# Mutating a minibinder against an SMI1/KNR4 family protein

The target is an SMI1/KNR4 family protein from uncultured Oscillibacter sp.

Target sequence: MNALDMFLEPHSEPGVTEEEFRDFEAAYGVVLPEDMKEFYRKQNGGFFREGREYFIDDDEYALPLAEFHGLTRTFHPHILTIEHMLKWQRADGFLPRHLVPFCSDQSGDSYFIEAGGGSNHWVYYIFHEEYDEFLNSFLEHPEDCRAAKSFTDFLEKIHTR

Starting binder: MVKFEDIDYGEYKNVEVEETFDKEKNIVTIDIEAEKDGKVYEFRVEALLKDGKIKPNHARVTSVPYHPEFKPFLRSLKKQMYKYIKENYLN

Structure prediction before any mutation:
């Protein structure tokens, strides 16, 4: 049983198809990590189970989680898709184009994964828009915003309190 | 200087706030209990202070339970409370 089965609420939206991955990657010039695709084939995003707090482990602090976004189809009317968030991020132009937002905390700040096609699949937690101090901190010292080495490492670090 | 009475809690009433500072871990925690439509909700703001600032990937605002409709409020609360924390702990 993986972290997905333990934490996410089931929903009726089908998992992401290979055609949907291909179309997304071609449209935005990114290469989603294979472990991220394996996750999304099973379920197109989702909420964590209601009534519990979910966090990513860190050496000094735990980072909050609220939901995984659906790729191009949403599972909930109040939750944006990865596609929508990526378009908005790219219209702003401040972050590298190969960073893909896939998960958010309860306040709407996001986790991003490297999707440039190489072996670097770092996951970052970034306060992007209303907290310019944090955006500048990422641009100057991205290593300070790292949450996980990969999508798999990210999933393995999820816990409840 | 921002004070708790200056925070805009929106539609929430009967707000009770508990502020703690863990000197060993250098973490500020603000626990909030508030009422809306006859129900009591719990919110928490946490921030790690290091090198004279709130650390970028060590700051959070949560609620139990979480509802996506809370996002606008939680975003507003995060902004206001981080201003409070910066003014009261970093200056």
């Amino acid at each position: 049983m993986n972290a997905l089965d333990m934490f996410l609420e089931p929903h009726s939206e089908p998992g992401v198809t290979e055609e949907e991955f291909r179309d997304f990657e071609a449209a935005y010039g990114v290469v989603l990590p294979e472990d991220m695709k394996e996750f999304y084939r099973k379920q197109n995003g989702g909420f964590f189970r209601e009534g519990r707090e979910y966090f990513i482990d860190d050496d000094e602090y735990a980072l909050p989680l609220a939901e995984f976004h659906g790729l191009t189809r949403t599972f909930h009317p109040h939750i944006l898709t990865i596609e929508h968030m990526l378009k908005w991020q790219r219209a702003d132009g401040f972050l590298p184009r190969h960073l893909v937002p896939f998960c958010s905390d309860q306040s709407g700040d996001s986790y991003f994964i490297e999707a440039g096609g190489g072996s670097n699949h770092w996951v970052y937690y970034i306060f992007h828009e209303e907290y310019d101090e944090f955006l500048n901190s990422f641009l100057e010292h991205p290593e300070d915003c790292r949450a996980a080495k990969s999508f798999t490492d990210f999933l393995e670090k999820i816990h409840t309190r | 200087m921002v004070k708790f009475e200056d925070i805009d809690y929106g539609e929430y009433k009967n707000v009770e706030v508990e502020e703690t500072f863990d000197k060993e871990k250098n973490i500020v925690t603000i626990d909030i209990e508030a009422e809306k439509d006859g129900k009591v909700y719990e919110f928490r703001v946490e921030a790690l202070l290091k090198d004279g600032k709130i650390k970028p990937n060590h700051a959070r605002v949560t609620s139990v339970p979480y509802h996506p409709e809370f996002k606008p409020f939680l975003r507003s609360l995060k902004k206001q409370m981080y201003k409070y924390i910066k003014e009261n702990y970093l200056n």

All structures and binding effects here are computed predictions, not experimental measurements.

## Design 1: T62F, L74I and R75V

With T62F, L74I and R75V, the binder is predicted to fall far behind the starting design, which remains the template for further mutation. Originally, loop residue Thr62 and helix residue Leu74 lean on the target's Gln106, while Arg75 grazes its Asp109 and Glu129. The mutant cannot be placed reliably, so its contacts offer no explanation.

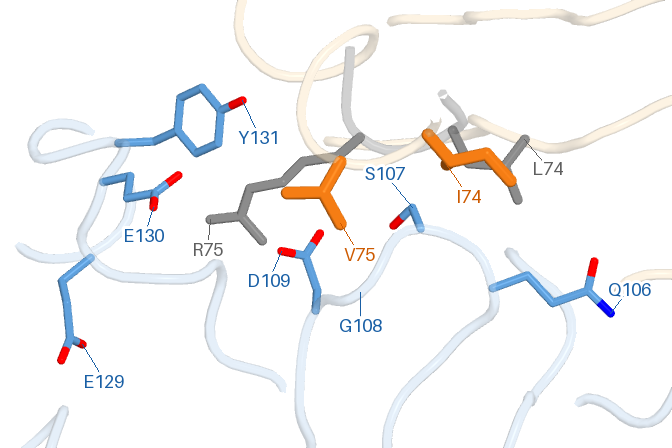
R75V and L74I near target Gln106, Ser107 and Asp109, with old side chains gray, new ones orange and target residues blue. Throughout, dashed lines are the polar contacts of just the one model drawn; the text goes by what most predictions agree on, which may be fewer bonds.

## Design 2: I27L, R60K and Y66L

The predicted affinity with I27L, R60K and Y66L trails the template's. Strand residues Leu27 and Lys60 still reach the target's Tyr61, but Lys60 loses its Phe55. Loop residue Leu66, lacking tyrosine's ring and hydroxyl, gives up the target's Ala66 and a hydrogen bond to Glu67, which may contribute.

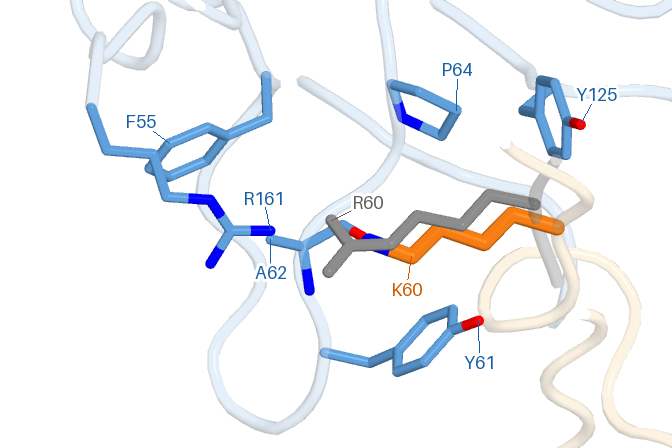
R60K beside target Phe55, Tyr61 and Pro64.

## Design 3: L48I and K79R

L48I and K79R are expected to strengthen binding. Strand residue Ile48 meets the target's Tyr61, a contact leucine did not sustain, and helix position 79 moves from target Tyr131 to Glu129, a suitable neighbour for arginine. The binder also shifts, leaving target Phe134 at positions 54 and 56 and gaining a hydrogen bond from its Ala59 backbone to target Ser107. The benefit may lie in this repositioning. Both mutations enter the template.

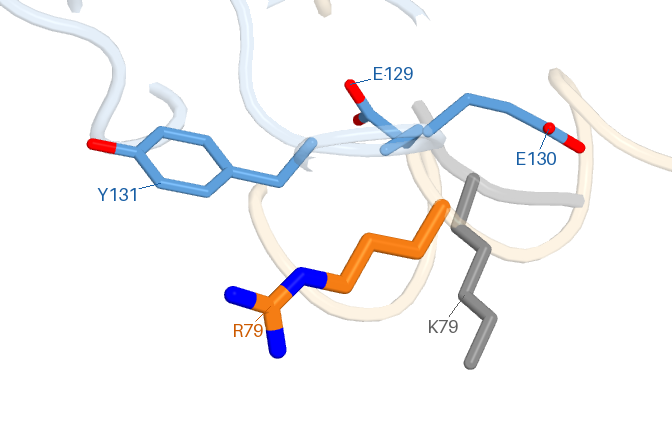
K79R near target Glu129 and Tyr131.

## Design 4: P56A, N57S and M81Y

The modelled outcome of P56A, N57S and M81Y is a gain in binding. In the fourth strand, Ala56 keeps the target's Tyr61 but drops Tyr125, and Ser57 lies against its Phe127 as asparagine did. Helix position 81 makes no lasting contact either way. Salt bridges appear from binder Lys55 to target Asp57 and binder Arg79 to target Glu129. Removing proline may relax the strand, though no mutation is tested alone. All three join the template.

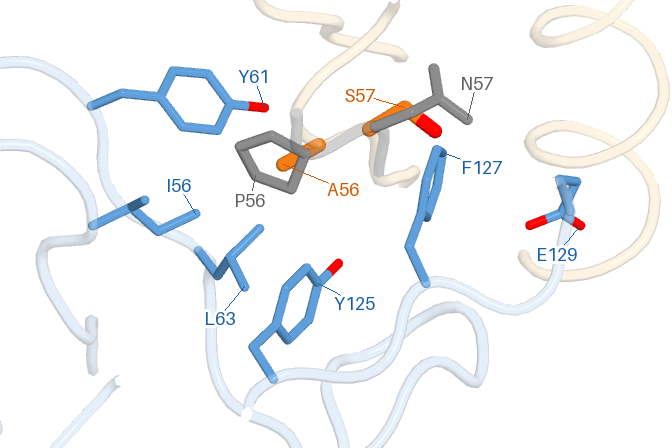
P56A and N57S near target Tyr61, Tyr125 and Phe127.

## Design 5: I27V and K71Q

For the I27V and K71Q variant, the computed result is a loss relative to the template. Val27 still touches the target's Tyr61. Helix residue Lys71 pairs with target Glu67 and hydrogen-bonds to Ser104 and the Asp105 backbone, whereas neutral glutamine simply rests against Ser107 and Gly108. Either this change or the smaller valine could matter.

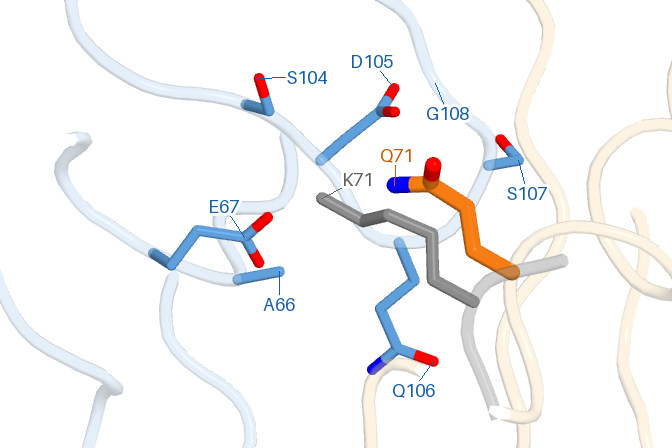
K71Q near target Glu67, Ser104 and Ser107.

## Design 6: Y66A, E69R and Y82E

With Y66A, E69R and Y82E installed, the binder is predicted to be far inferior. Binder Ala66 retains only the target's Gln106, and helix position 69 loses a faint contact with its His78. Helix residue Tyr82 covers target Phe127, Glu129 and Glu130, hydrogen-bonding to the last. Glutamate holds none of these, plausibly because the acidic patch repels it.

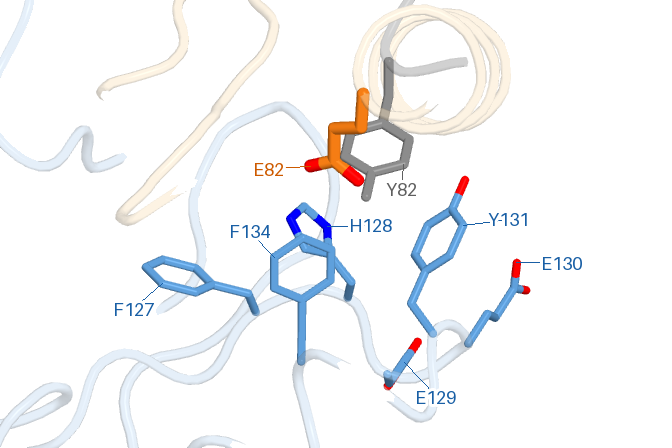
Y82E near target Phe127, Glu129 and Glu130.

## Design 7: V61L and L74S

If V61L and L74S go ahead, the template is expected to bind much better. The backbone of strand residue Val61 hydrogen-bonds to the target's Gln106, which Leu61 only brushes. Small, polar Ser74 keeps target Ser107 but loses Gln106. Both changes therefore seem to loosen the grip on one target loop.

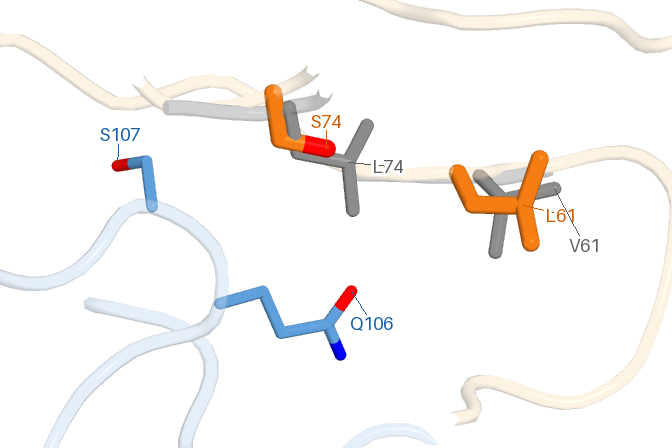
L74S and V61L beside target Gln106 and Ser107.

## Design 8: A59L, H67F and K78R

Predicted affinity with A59L, H67F and K78R falls far below the template's. Strand residue Leu59 preserves the backbone bond to target Ser107, and helix residue Arg78 preserves lysine's salt bridges to target Asp109 and Glu129 while adding contacts. The clearer loss is in the binder's loop: His67 sits against target Phe47 and His76, but Phe67 hardly reaches His76. Crowding by the larger residues is also possible.

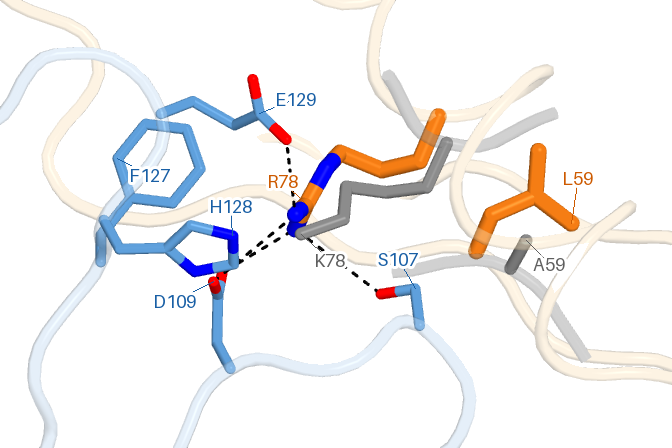
K78R and A59L near target Ser107, Asp109 and Glu129.

## Design 9: Y66R and E69R

There is reason to expect that Y66R and E69R make binding much weaker. Arg66 exchanges tyrosine's bond to target Glu67 for backbone bonds to target Phe48, Arg49 and Arg52, while Arg69 again finds no stable partner. Extra hydrogen bonds need not help, since burying a charge is costly. E69R is shared with design 6 and could also be responsible.

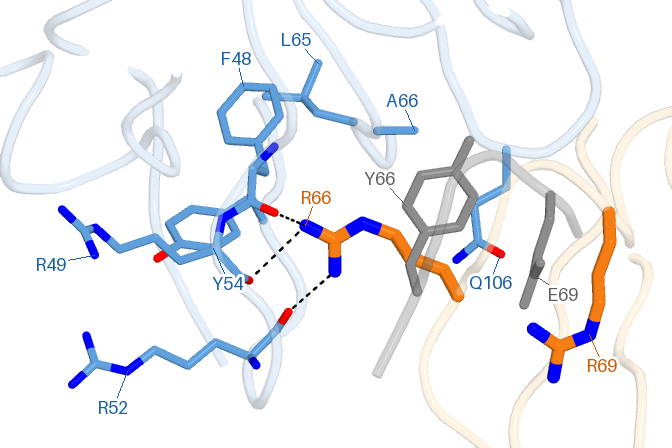
Y66R beside target Phe48, Arg49 and Arg52.

## Design 10: K55R and K71R

The predicted outcome of K55R and K71R is a loss of binding. Strand residue Arg55 leaves the target's Asp57 for the backbone of Asp144. Arg71 keeps target Glu67 and Asp105 but loses Ser104 and Gln106. Conserving charge does not conserve geometry, as arginine's tip is broader than lysine's.

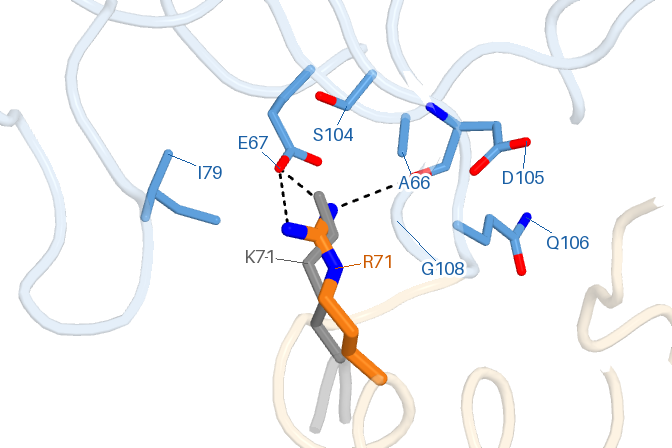
K71R near target Glu67, Ser104 and Asp105.

## Design 11: E46M, A47L and P65Q

The E46M, A47L and P65Q variant shows a computed loss against the template. Strand residue Glu46 lies along the target's Tyr61 and bonds to it through the backbone. Met46 does neither, and Leu47 loses alanine's slight touch there. Loop residue Gln65 only skims target Arg49 and Glu50. Disengagement from that tyrosine is a plausible cause.

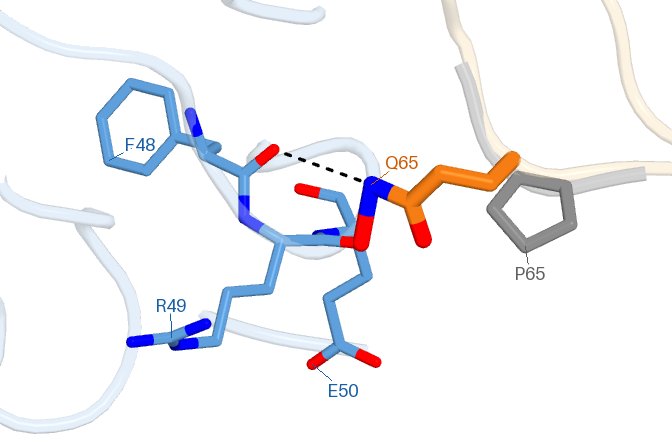
P65Q near target Arg49 and Glu50.

## Design 12: E46V and A56K

With E46V and A56K, the binder is expected to prove much poorer. Val46 still touches the target's Tyr61 but lacks the backbone bond, and Lys56 abandons that ring for target Tyr125. A long, charged side chain may fit badly where alanine sat.

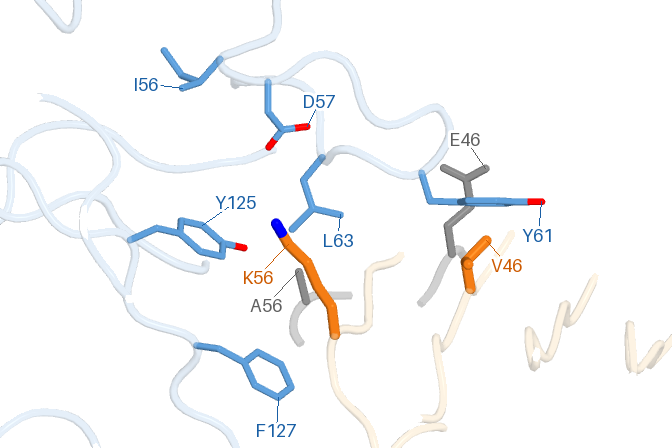
A56K and E46V near target Tyr61 and Tyr125.

## Design 13: I48L, H58S and K71Y

With I48L, H58S and K71Y, predicted binding roughly matches the template, which is retained. Leu48 maintains contact with the target's Tyr61. Strand residue Ser58 loses histidine's contact with target Leu63 but still hydrogen-bonds to Tyr61, now through its backbone too. Tyr71 trades lysine's polar network for contact with target Ser107 and Gly108. That network appears replaceable here, as does the lost salt bridge to target Asp57.

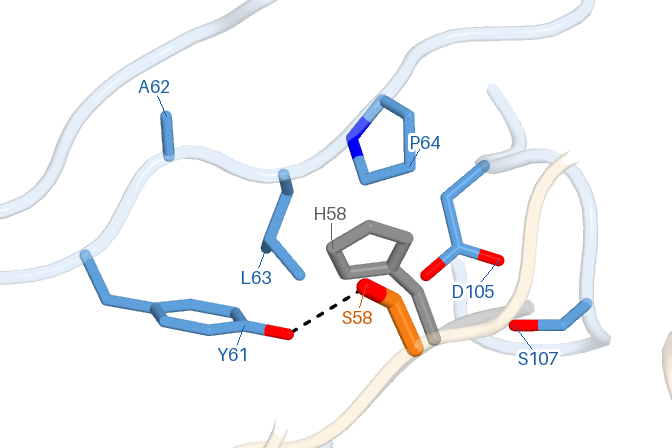
H58S beside target Tyr61, Leu63 and Pro64.

## Design 14: I27A and E46K

The modelled affinity conferred by I27A and E46K is lower than the template's. Both strand positions let go of the target's Tyr61, and the backbone bond from position 46 disappears. Lysine might seem suited to the target's nearby Asp59 and Glu60, yet it forms no lasting pair with either.

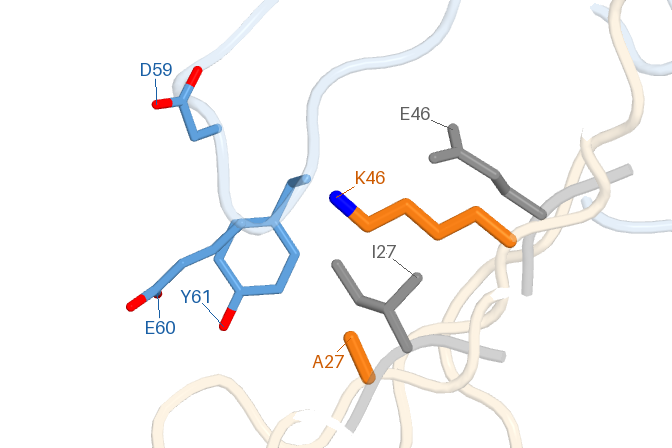
E46K and I27A near target Glu60 and Tyr61.

## Design 15: R60Q and L74F

R60Q and L74F are expected to weaken binding greatly. Gln60 keeps the target's Pro64 but loses Gln106, and Phe74 keeps its Gln106 but loses Ser107. The backbone bond from binder Val61 also goes, suggesting a poorer fit around this target loop.

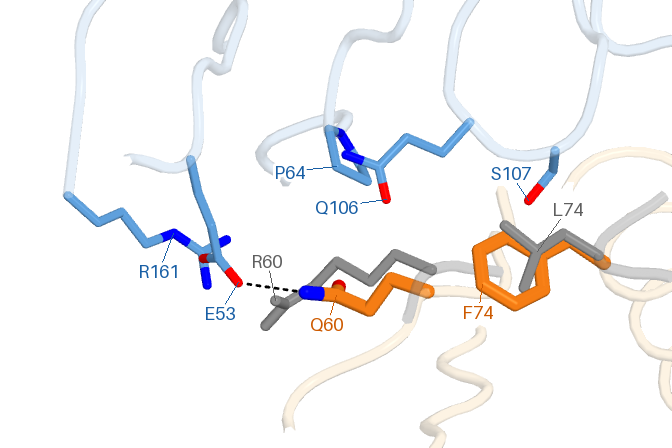
R60Q and L74F near target Pro64, Gln106 and Ser107.

## Design 16: E11D, I48L and H58S

The computed outcome of E11D, I48L and H58S is reduced binding. Loop position 11 stays off the interface, and Leu48 still meets target Tyr61. Ser58 again loses target Leu63, this time without the extra backbone bond. Design 13 shares two of these mutations, so its Tyr71 may have compensated, or Asp11 may act indirectly.

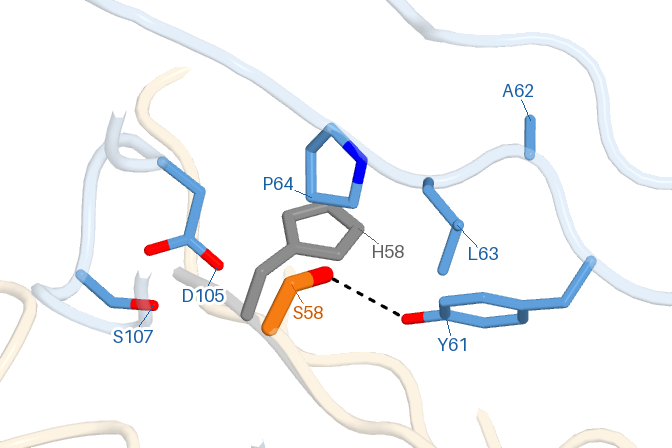
H58S near target Tyr61, Leu63 and Pro64.

## Design 17: K50F and S57Q

For K50F and S57Q, the predicted result is weaker binding than the template's. Strand residue Phe50 loses lysine's glancing contact with the target's Asp57. Gln57 stays against target Phe127 and adds a backbone bond to Tyr125. These contacts do not explain the decline, though losing a positive charge near an acidic loop might.

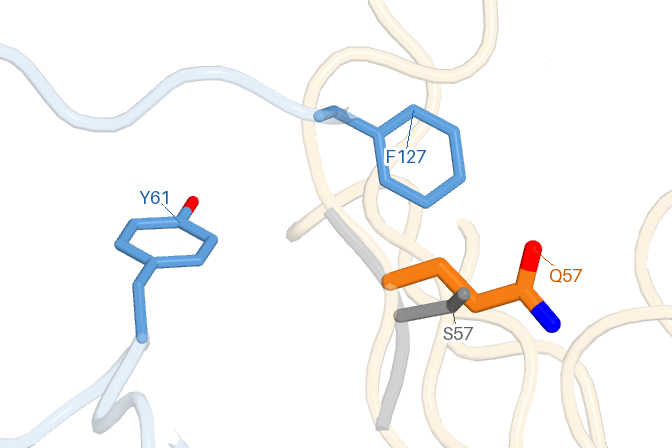
S57Q near target Tyr61 and Phe127.

## Design 18: L74I and R79Y

With L74I and R79Y in place, the binder is predicted to be far inferior. Ile74 keeps the target's Gln106 and Ser107, although its branched side chain suits a helix less well. Neutral Tyr79 cannot form arginine's salt bridge to target Glu129, and binder Ala59 loses its bond to target Ser107. Either mutation could account for the drop.

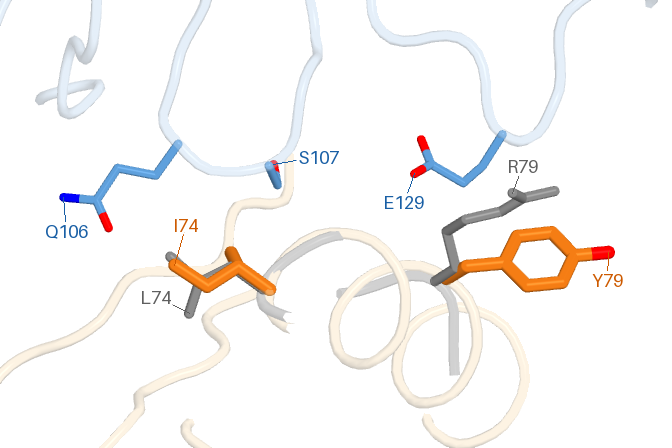
L74I and R79Y near target Gln106, Ser107 and Glu129.

## The overall best design

Design 4 carries L48I, P56A, N57S, K79R and M81Y. It is predicted to bind far better than the starting design, with a confidently modelled interface.

Final sequence: MVKFEDIDYGEYKNVEVEETFDKEKNIVTIDIEAEKDGKVYEFRVEAILKDGKIKASHARVTSVPYHPEFKPFLRSLKRQYYKYIKENYLN

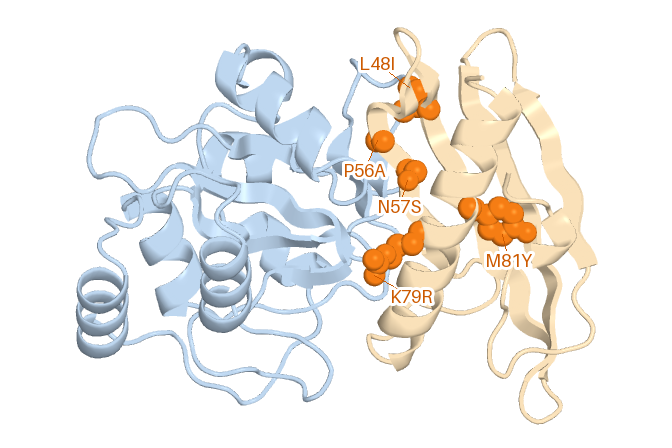
The final complex, with the target pale blue, the binder pale orange and mutated side chains as orange spheres.

## What this target wants

Because mutations came in groups, individual preferences are inferences. Around the target's Tyr61, the predictions favor nonpolar contact from binder Ile27, Ile48 and a small Ala56, with the Glu46 backbone and position 58 supplying hydrogen bonds.

At the target's Gln106 and Ser107, they favor backbone bonds from binder Ala59 and Val61, supported by Leu74. Every design replacing that leucine is predicted to bind far worse. Nearby, they favor aromatic Tyr66 and His67 in the binder's loop, while position 71 allows lysine and possibly tyrosine.

Facing the target's acidic Asp109, Glu129 and Glu130, they favor positive Lys78, Arg79 and Lys86 on the binder's helix, with Tyr82 covering target Phe127.

They disfavor designs with an acid at binder position 82, arginine at 69, lysine at 56 or any tested replacement at 27, 46 or 66. Extra bulk or hydrogen bonds alone do not ensure better predicted binding.